User: The target is the UPF0125 protein RVIR1_01790 from Pseudomonadota: MFIQIEVAFASDKNQLIIPLSVSAACCIEEAIQHSGILSHFPEIDLTKNKVGIFGKLRPLNTLVQAGDRVEIYRALSIDPKKTRINRAKKQKALL

The starting binder is this antibody Fv: VH: EVQLVQSGAEVKKPGASVKVSCKASGYTFTKHPIHWVRQAPGQGLEWIGGIIPIKSRAFYRRKFQGRVTMTADTSTSTVYMELSSLRSEDTAVYYCAREGFPYGFYFDYWGQGTLVTVSS VL: DVQVTQSPSSLSASVGDRVTITCRSSQSVSDKYGKNFLSWYLHKPGKAPQLLIYEASNRASGVPDRFSGSGSGTDFTLTISSLQPEDFATYYCQQETPESSTFGQGTKVEIK

Where do they meet?

Advisor: The antibody covers the target's N-terminal M1 and F2, a strand and loop from P19 to C26, helix residues E30 and H34, and a loop around L63. Target residues have no prefix, while H: and L: mark the heavy and light chains, each numbered sequentially. All structures and binding effects here are computed predictions, not measurements.

User: Each step is compared with the best design so far, the reference. What do H:P102H and L:E96L do together?

Advisor: They are predicted to destabilize the complex severely. In CDR-H3, H:P102 makes a backbone hydrogen bond with S23 and rests against H34. In CDR-L3, L:E96 hydrogen-bonds to the M1 backbone and touches F2. Histidine frees a backbone that proline restrains, and leucine's side chain cannot hydrogen-bond, so either could be responsible. The mutant has no reliable placement on the target.

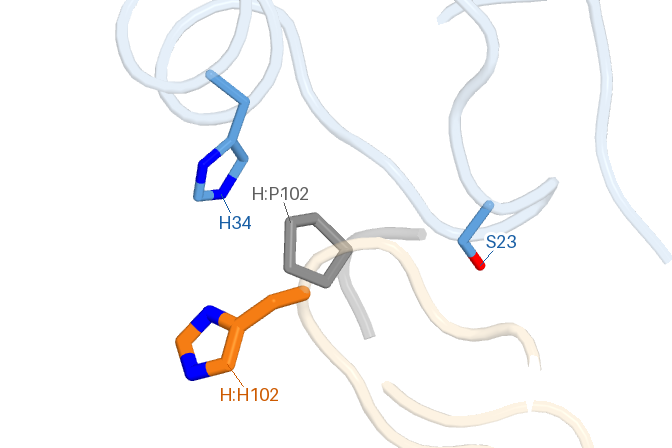
H:P102H near S23 and H34, with the old side chain gray, the new one orange and target residues blue. These views use one predicted model apiece and draw its polar contacts as dashes; some don't hold up in repeat predictions, and the text doesn't count them.

User: What about H:K55W in CDR-H2?

Advisor: It ranks far lower. H:K55 hydrogen-bonds to the backbones of A24 and V64 while lying along L63, and with tryptophan no dependable binding mode emerges. A bulky, rigid ring probably cannot match lysine's slender reach toward those backbone groups.

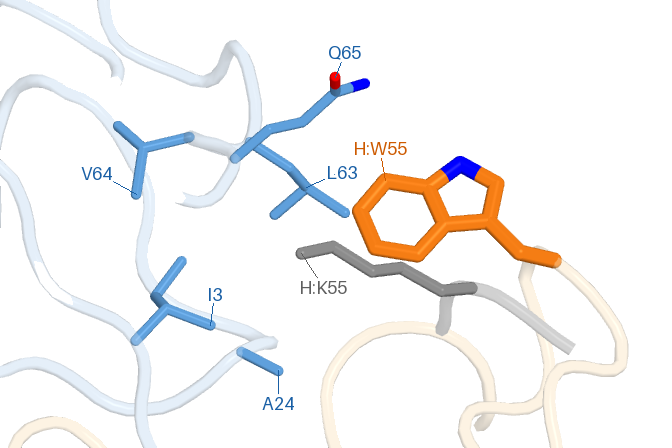
H:K55W with A24, L63 and V64.

User: And H:Y103K with L:E99K?

Advisor: This pair outperforms the start in silico and becomes the reference. In CDR-H3, H:Y103 touches V22 and H34 and bonds to the H34 backbone, whereas lysine keeps only the packing against H34. H:G104 also loses its backbone bond with M1. Position L:99 in CDR-L3 only grazes M1 either way. The contacts don't explain the gain, though added positive charge might contribute.

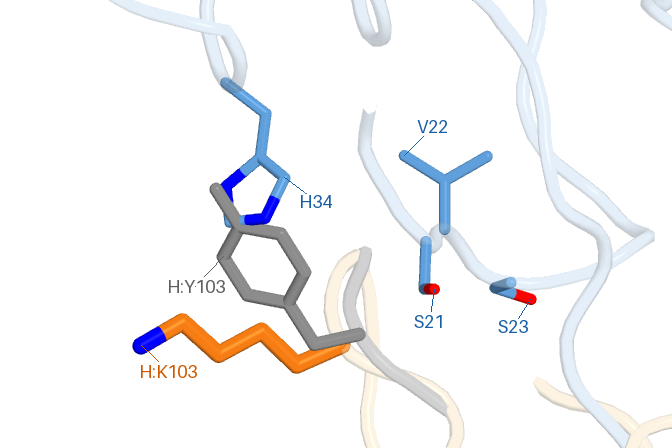
H:Y103K beside V22 and H34.

User: How does H:K55Y fare alongside L:F37M?

Advisor: The combination is expected to hurt. Tyrosine still meets L63 but lacks lysine's bonds to A24 and V64. In CDR-L1, methionine retains the F2 contact of L:F37 but not the one with S21. H:I54 also leaves A25, while H:G104 regains its M1 bond. Both mutations shed contacts, so neither can be singled out.

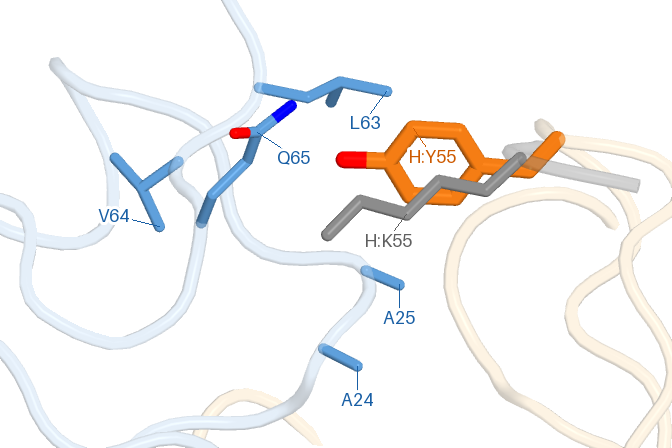
H:K55Y among A24, A25, L63 and V64.

User: What happens with H:I52S and H:F105Y?

Advisor: The design underperforms by a wide margin in silico. H:I52 in CDR-H2 covers A24 and A25, but serine makes no lasting contact, and nearby H:K55 loses its hold on A24, L63 and V64. In CDR-H3, tyrosine meets F2 and S21 as phenylalanine does, and H:G104 gains a backbone bond with F2. Lost nonpolar packing at H:52 seems the likelier cause, although this step doesn't isolate it.

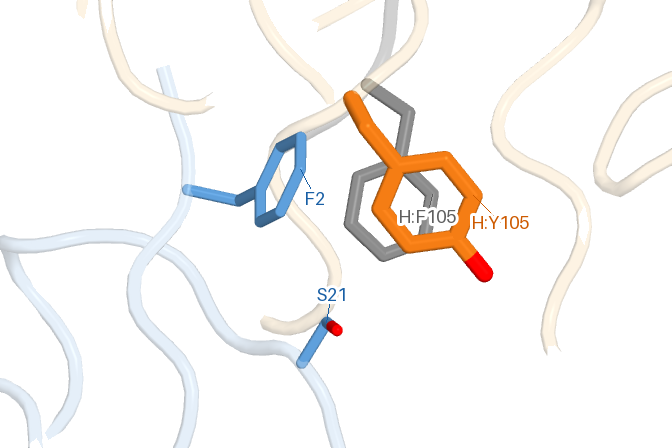
H:F105Y with F2 and S21.

User: What about L:K99W and L:S101V, both in CDR-L3?

Advisor: They rank lower. Tryptophan settles against M1, which lysine only brushes, while neither serine nor valine at L:101 holds the target. Elsewhere, H:E99 loses a hydrogen bond to S23. Extra contact with M1 thus doesn't guarantee a better prediction.

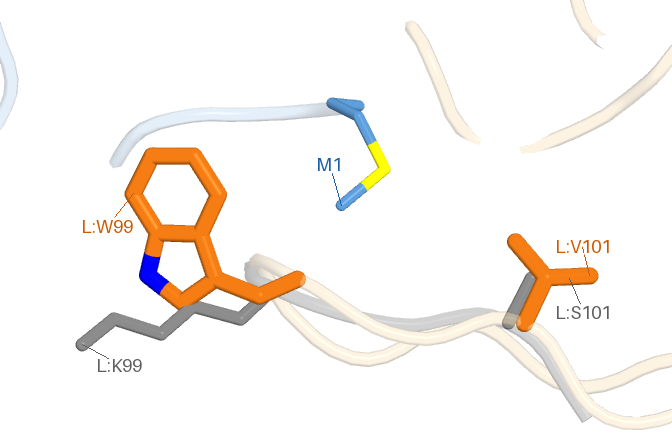
L:K99W and L:S101V with M1.

User: And H:I54P with H:K103Q?

Advisor: The ranking hardly moves, so the reference stays. Proline in CDR-H2 preserves isoleucine's nonpolar contacts with A25 and L63, and glutamine lies against H34 as lysine does. This suggests that a positive charge at H:103 is not essential.

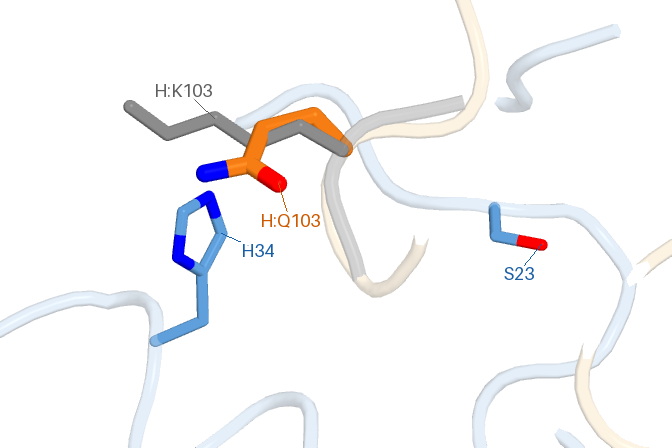
H:K103Q near S23 and H34.

User: What does H:I52V do alone?

Advisor: It performs about the same in silico and is not kept. Valine is one carbon smaller but still branched and nonpolar, and it still covers A24 and A25. H:G104 recovers its backbone bond with M1, while H:E99 loses its bond to S23.

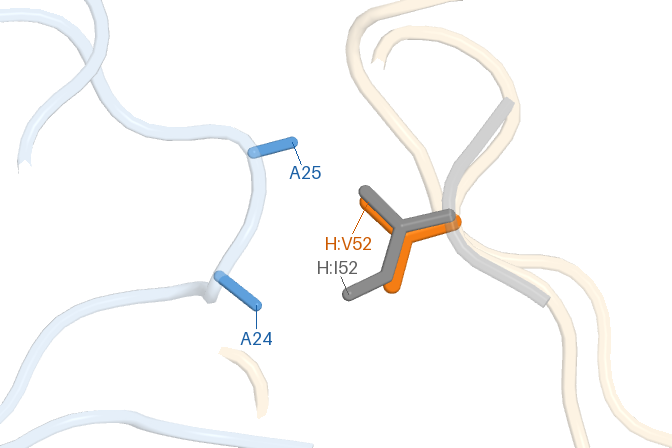
H:I52V beside A24 and A25.

User: How about H:P33V with H:G100S?

Advisor: Together they are predicted to stabilize the complex, and both enter the reference. In CDR-H1, proline touches A25, whereas valine meets M1. In CDR-H3, glycine skims S23 and serine has no persistent contact. L:E96 gains packing against M1, while H:E99 loses its M1 packing and S23 bond. Repacking around the N-terminus or a less flexible CDR-H3 could explain the gain.

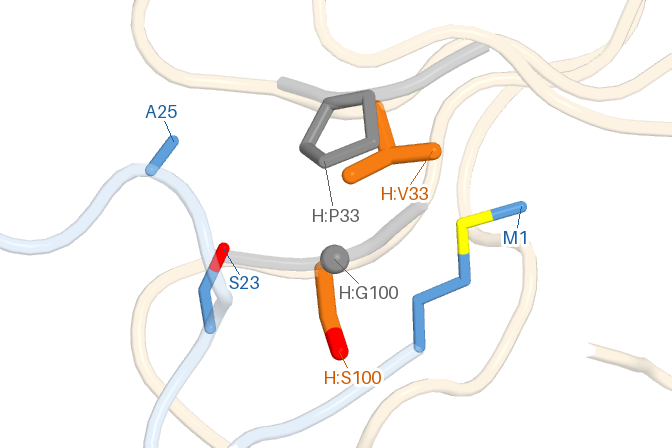
H:P33V and H:G100S with M1, S23 and A25.

User: What does L:D31G do in CDR-L1?

Advisor: It is expected to neither help nor hurt, and the reference stands. Aspartate's hydrogen bond to S21 disappears and glycine offers no replacement, though H:E99 touches M1 again. That bond may be worth little because water can satisfy the same groups.

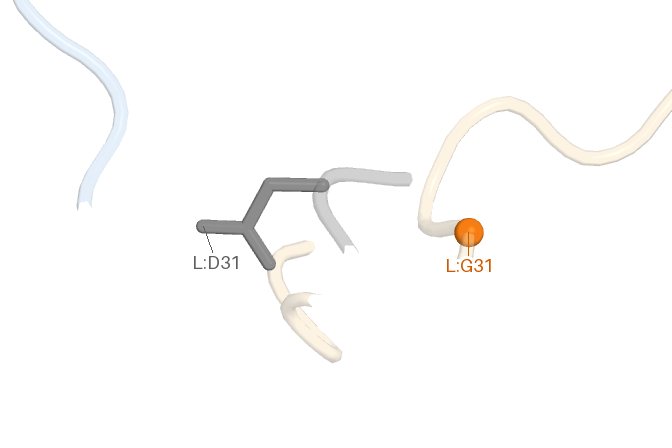
L:D31G, with the old binder overlaid on the new pose and no target residue near enough to draw.

User: What about H:I52V on the current reference?

Advisor: Here it ranks higher and is carried forward. Isoleucine now touches M1 as well as A24 and A25, and valine keeps just the alanines. Hydrogen bonds appear from H:E99 to S23, from L:Y33 to the P19 backbone, and between the backbones of L:T97 and F2. Meanwhile H:V33 and H:H35 leave M1, and H:K31 stops packing against E30. The smaller side chain may let the interface resettle once H:V33 and H:S100 are present, which would explain why the same mutation is neutral without them.

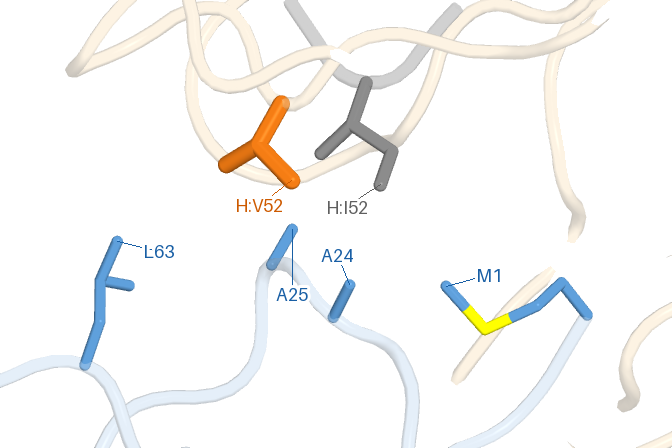
H:I52V with M1, A24, A25 and L63.

User: What comes of L:Y33L with L:S101Y?

Advisor: This step underperforms in silico. L:Y33 in CDR-L1 rests on P19 and bonds to its backbone, but leucine only skims P19 and L20. The new tyrosine at L:101 packs against M1 and bonds to its backbone, where serine hardly reaches. However, L:E96 loses its M1 bond and F2 contact, and L:T97 its F2 bond. The tyrosine may be displacing useful interactions.

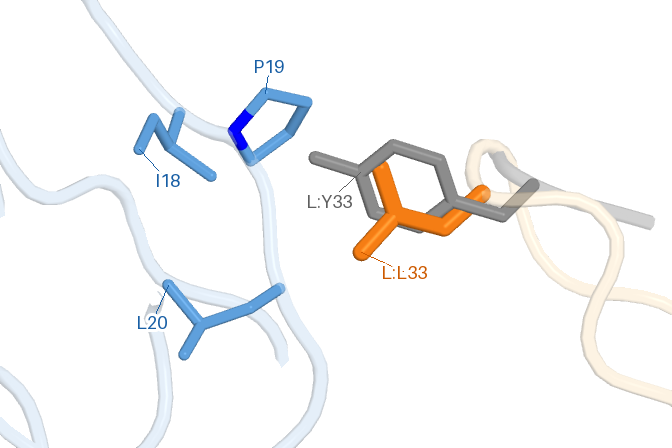
L:Y33L near I18, P19 and L20.

User: And H:F101S with L:P98Y?

Advisor: A large destabilization is predicted. H:F101 in CDR-H3 spans V22, S23, C26 and H34, while L:P98 in CDR-L3 sits against F2. The mutant cannot be placed with confidence, so its contacts are unknown. Serine is probably too small to replace the ring, and tyrosine could also disturb the loop beside F2.

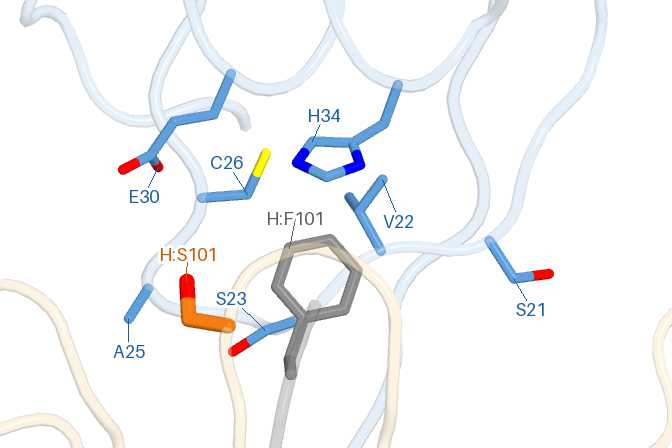
H:F101S among V22, S23, C26 and H34.

User: What does H:I54E do?

Advisor: It ranks about level with the reference, which is retained. Isoleucine leans on L63, while glutamate scarcely reaches it. Since trading that contact for a charge changes little, the position is probably peripheral and open to water.

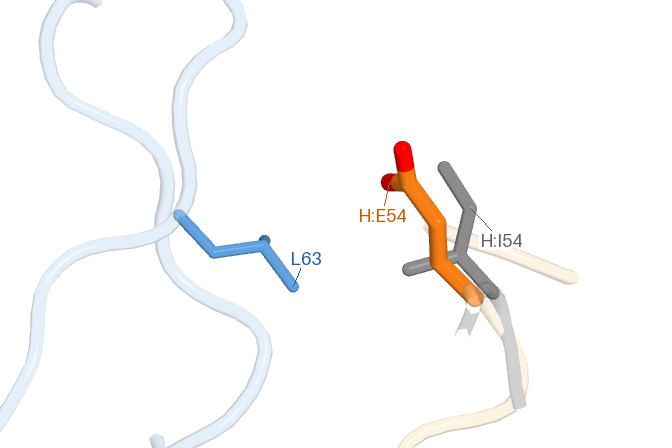
H:I54E beside L63.

User: How do H:F101M and L:K32L fare?

Advisor: They are expected to hurt badly. Methionine touches A25 instead of the ring's partners V22, S23, C26 and H34, although H:P102 picks up H34. In CDR-L1, leucine meets P19 just as lysine does. Suspicion therefore falls on H:101, where being nonpolar may not suffice, but the lost charge at L:32 could also matter.

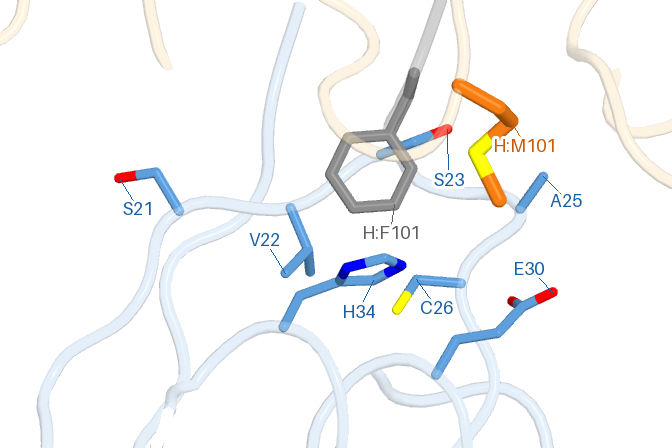
H:F101M with V22, S23, A25, C26 and H34.

User: What about H:V52S with L:K99D?

Advisor: The pair ranks lower. Serine keeps valine's A25 contact but loses A24, while H:R57 gains contact with L63 and a bond to the V64 backbone. Aspartate, like lysine, only grazes M1. Poorer nonpolar packing, the charge reversal or both could be responsible.

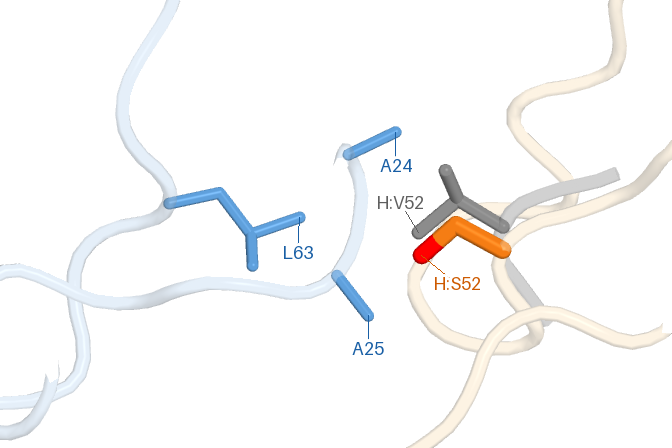
H:V52S near A24, A25 and L63.

User: And H:T30I in CDR-H1?

Advisor: No real change is predicted, so it is not adopted. Threonine and isoleucine both merely brush A25, which probably leaves the added nonpolar surface with nothing to cover.

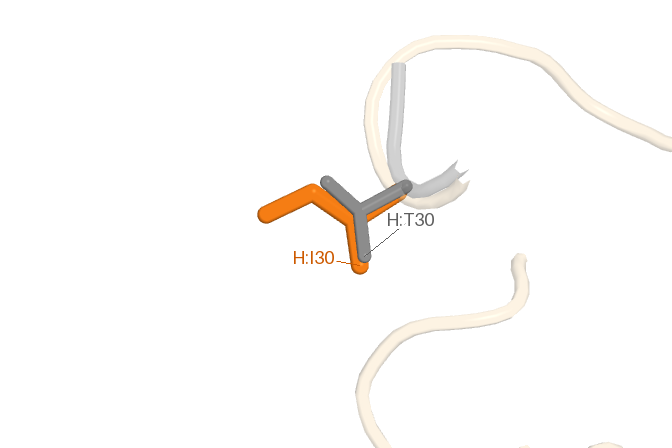
H:T30I, with no target residue close enough to show.

User: What does H:F101T do alone?

Advisor: It underperforms heavily in silico. Phenylalanine's contacts with V22, S23, C26 and H34 shrink to a faint touch on S23. H:P102 gains a backbone bond with S23 and packing against H34, but L:Y33 and L:T97 lose their bonds to P19 and F2. This single mutation suggests that the broad ring both fills the space between strand and helix and helps seat the light chain.

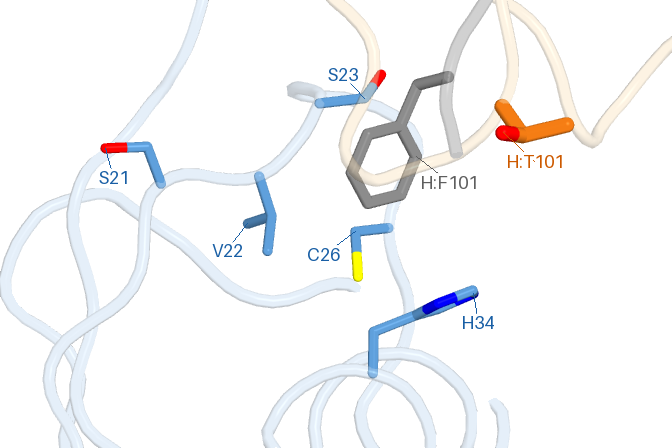
H:F101T among V22, S23, C26 and H34.

User: Which design is best overall?

Advisor: The one carrying H:P33V, H:I52V, H:G100S, H:Y103K and L:E99K ranks far higher than the start and has a confidently predicted interface: VH: EVQLVQSGAEVKKPGASVKVSCKASGYTFTKHVIHWVRQAPGQGLEWIGGIVPIKSRAFYRRKFQGRVTMTADTSTSTVYMELSSLRSEDTAVYYCARESFPKGFYFDYWGQGTLVTVSS VL: DVQVTQSPSSLSASVGDRVTITCRSSQSVSDKYGKNFLSWYLHKPGKAPQLLIYEASNRASGVPDRFSGSGSGTDFTLTISSLQPEDFATYYCQQETPKSSTFGQGTKVEIK

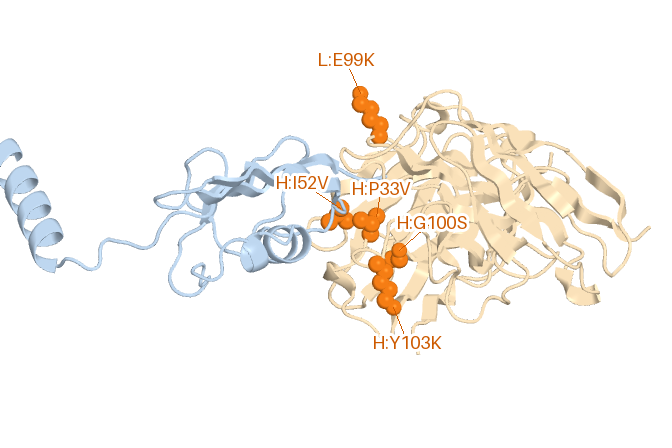
The final complex, with the target pale blue, the binder pale orange and side chains that differ from the start as orange spheres.

User: So what does this target want from a binder?

Advisor: The predictions favor phenylalanine at H:101 against V22, S23, C26 and H34. They also favor a branched nonpolar residue at H:52 over A24 and A25, preferably valine once H:V33 and H:S100 are present, and lysine at H:55 beside L63.

In the best model, the rings of H:F59, H:F105, L:F37 and L:P98 surround M1 and F2, while L:E96 and L:T97 hydrogen-bond to that stretch of target backbone. L:Y33 holds P19, H:E99 bonds to S23, and H:K31 forms a salt bridge with E30. None of these is mutated alone, so their individual importance is less certain.

Positions H:30, H:54 and L:31 appear tolerant of the changes tried. The predictions argue most clearly against threonine at H:101 and tryptophan at H:55. Paired mutations also caution against serine or methionine at H:101, tyrosine at H:55, serine at H:52, and new bulky aromatics in CDR-L3 near the target's N-terminus.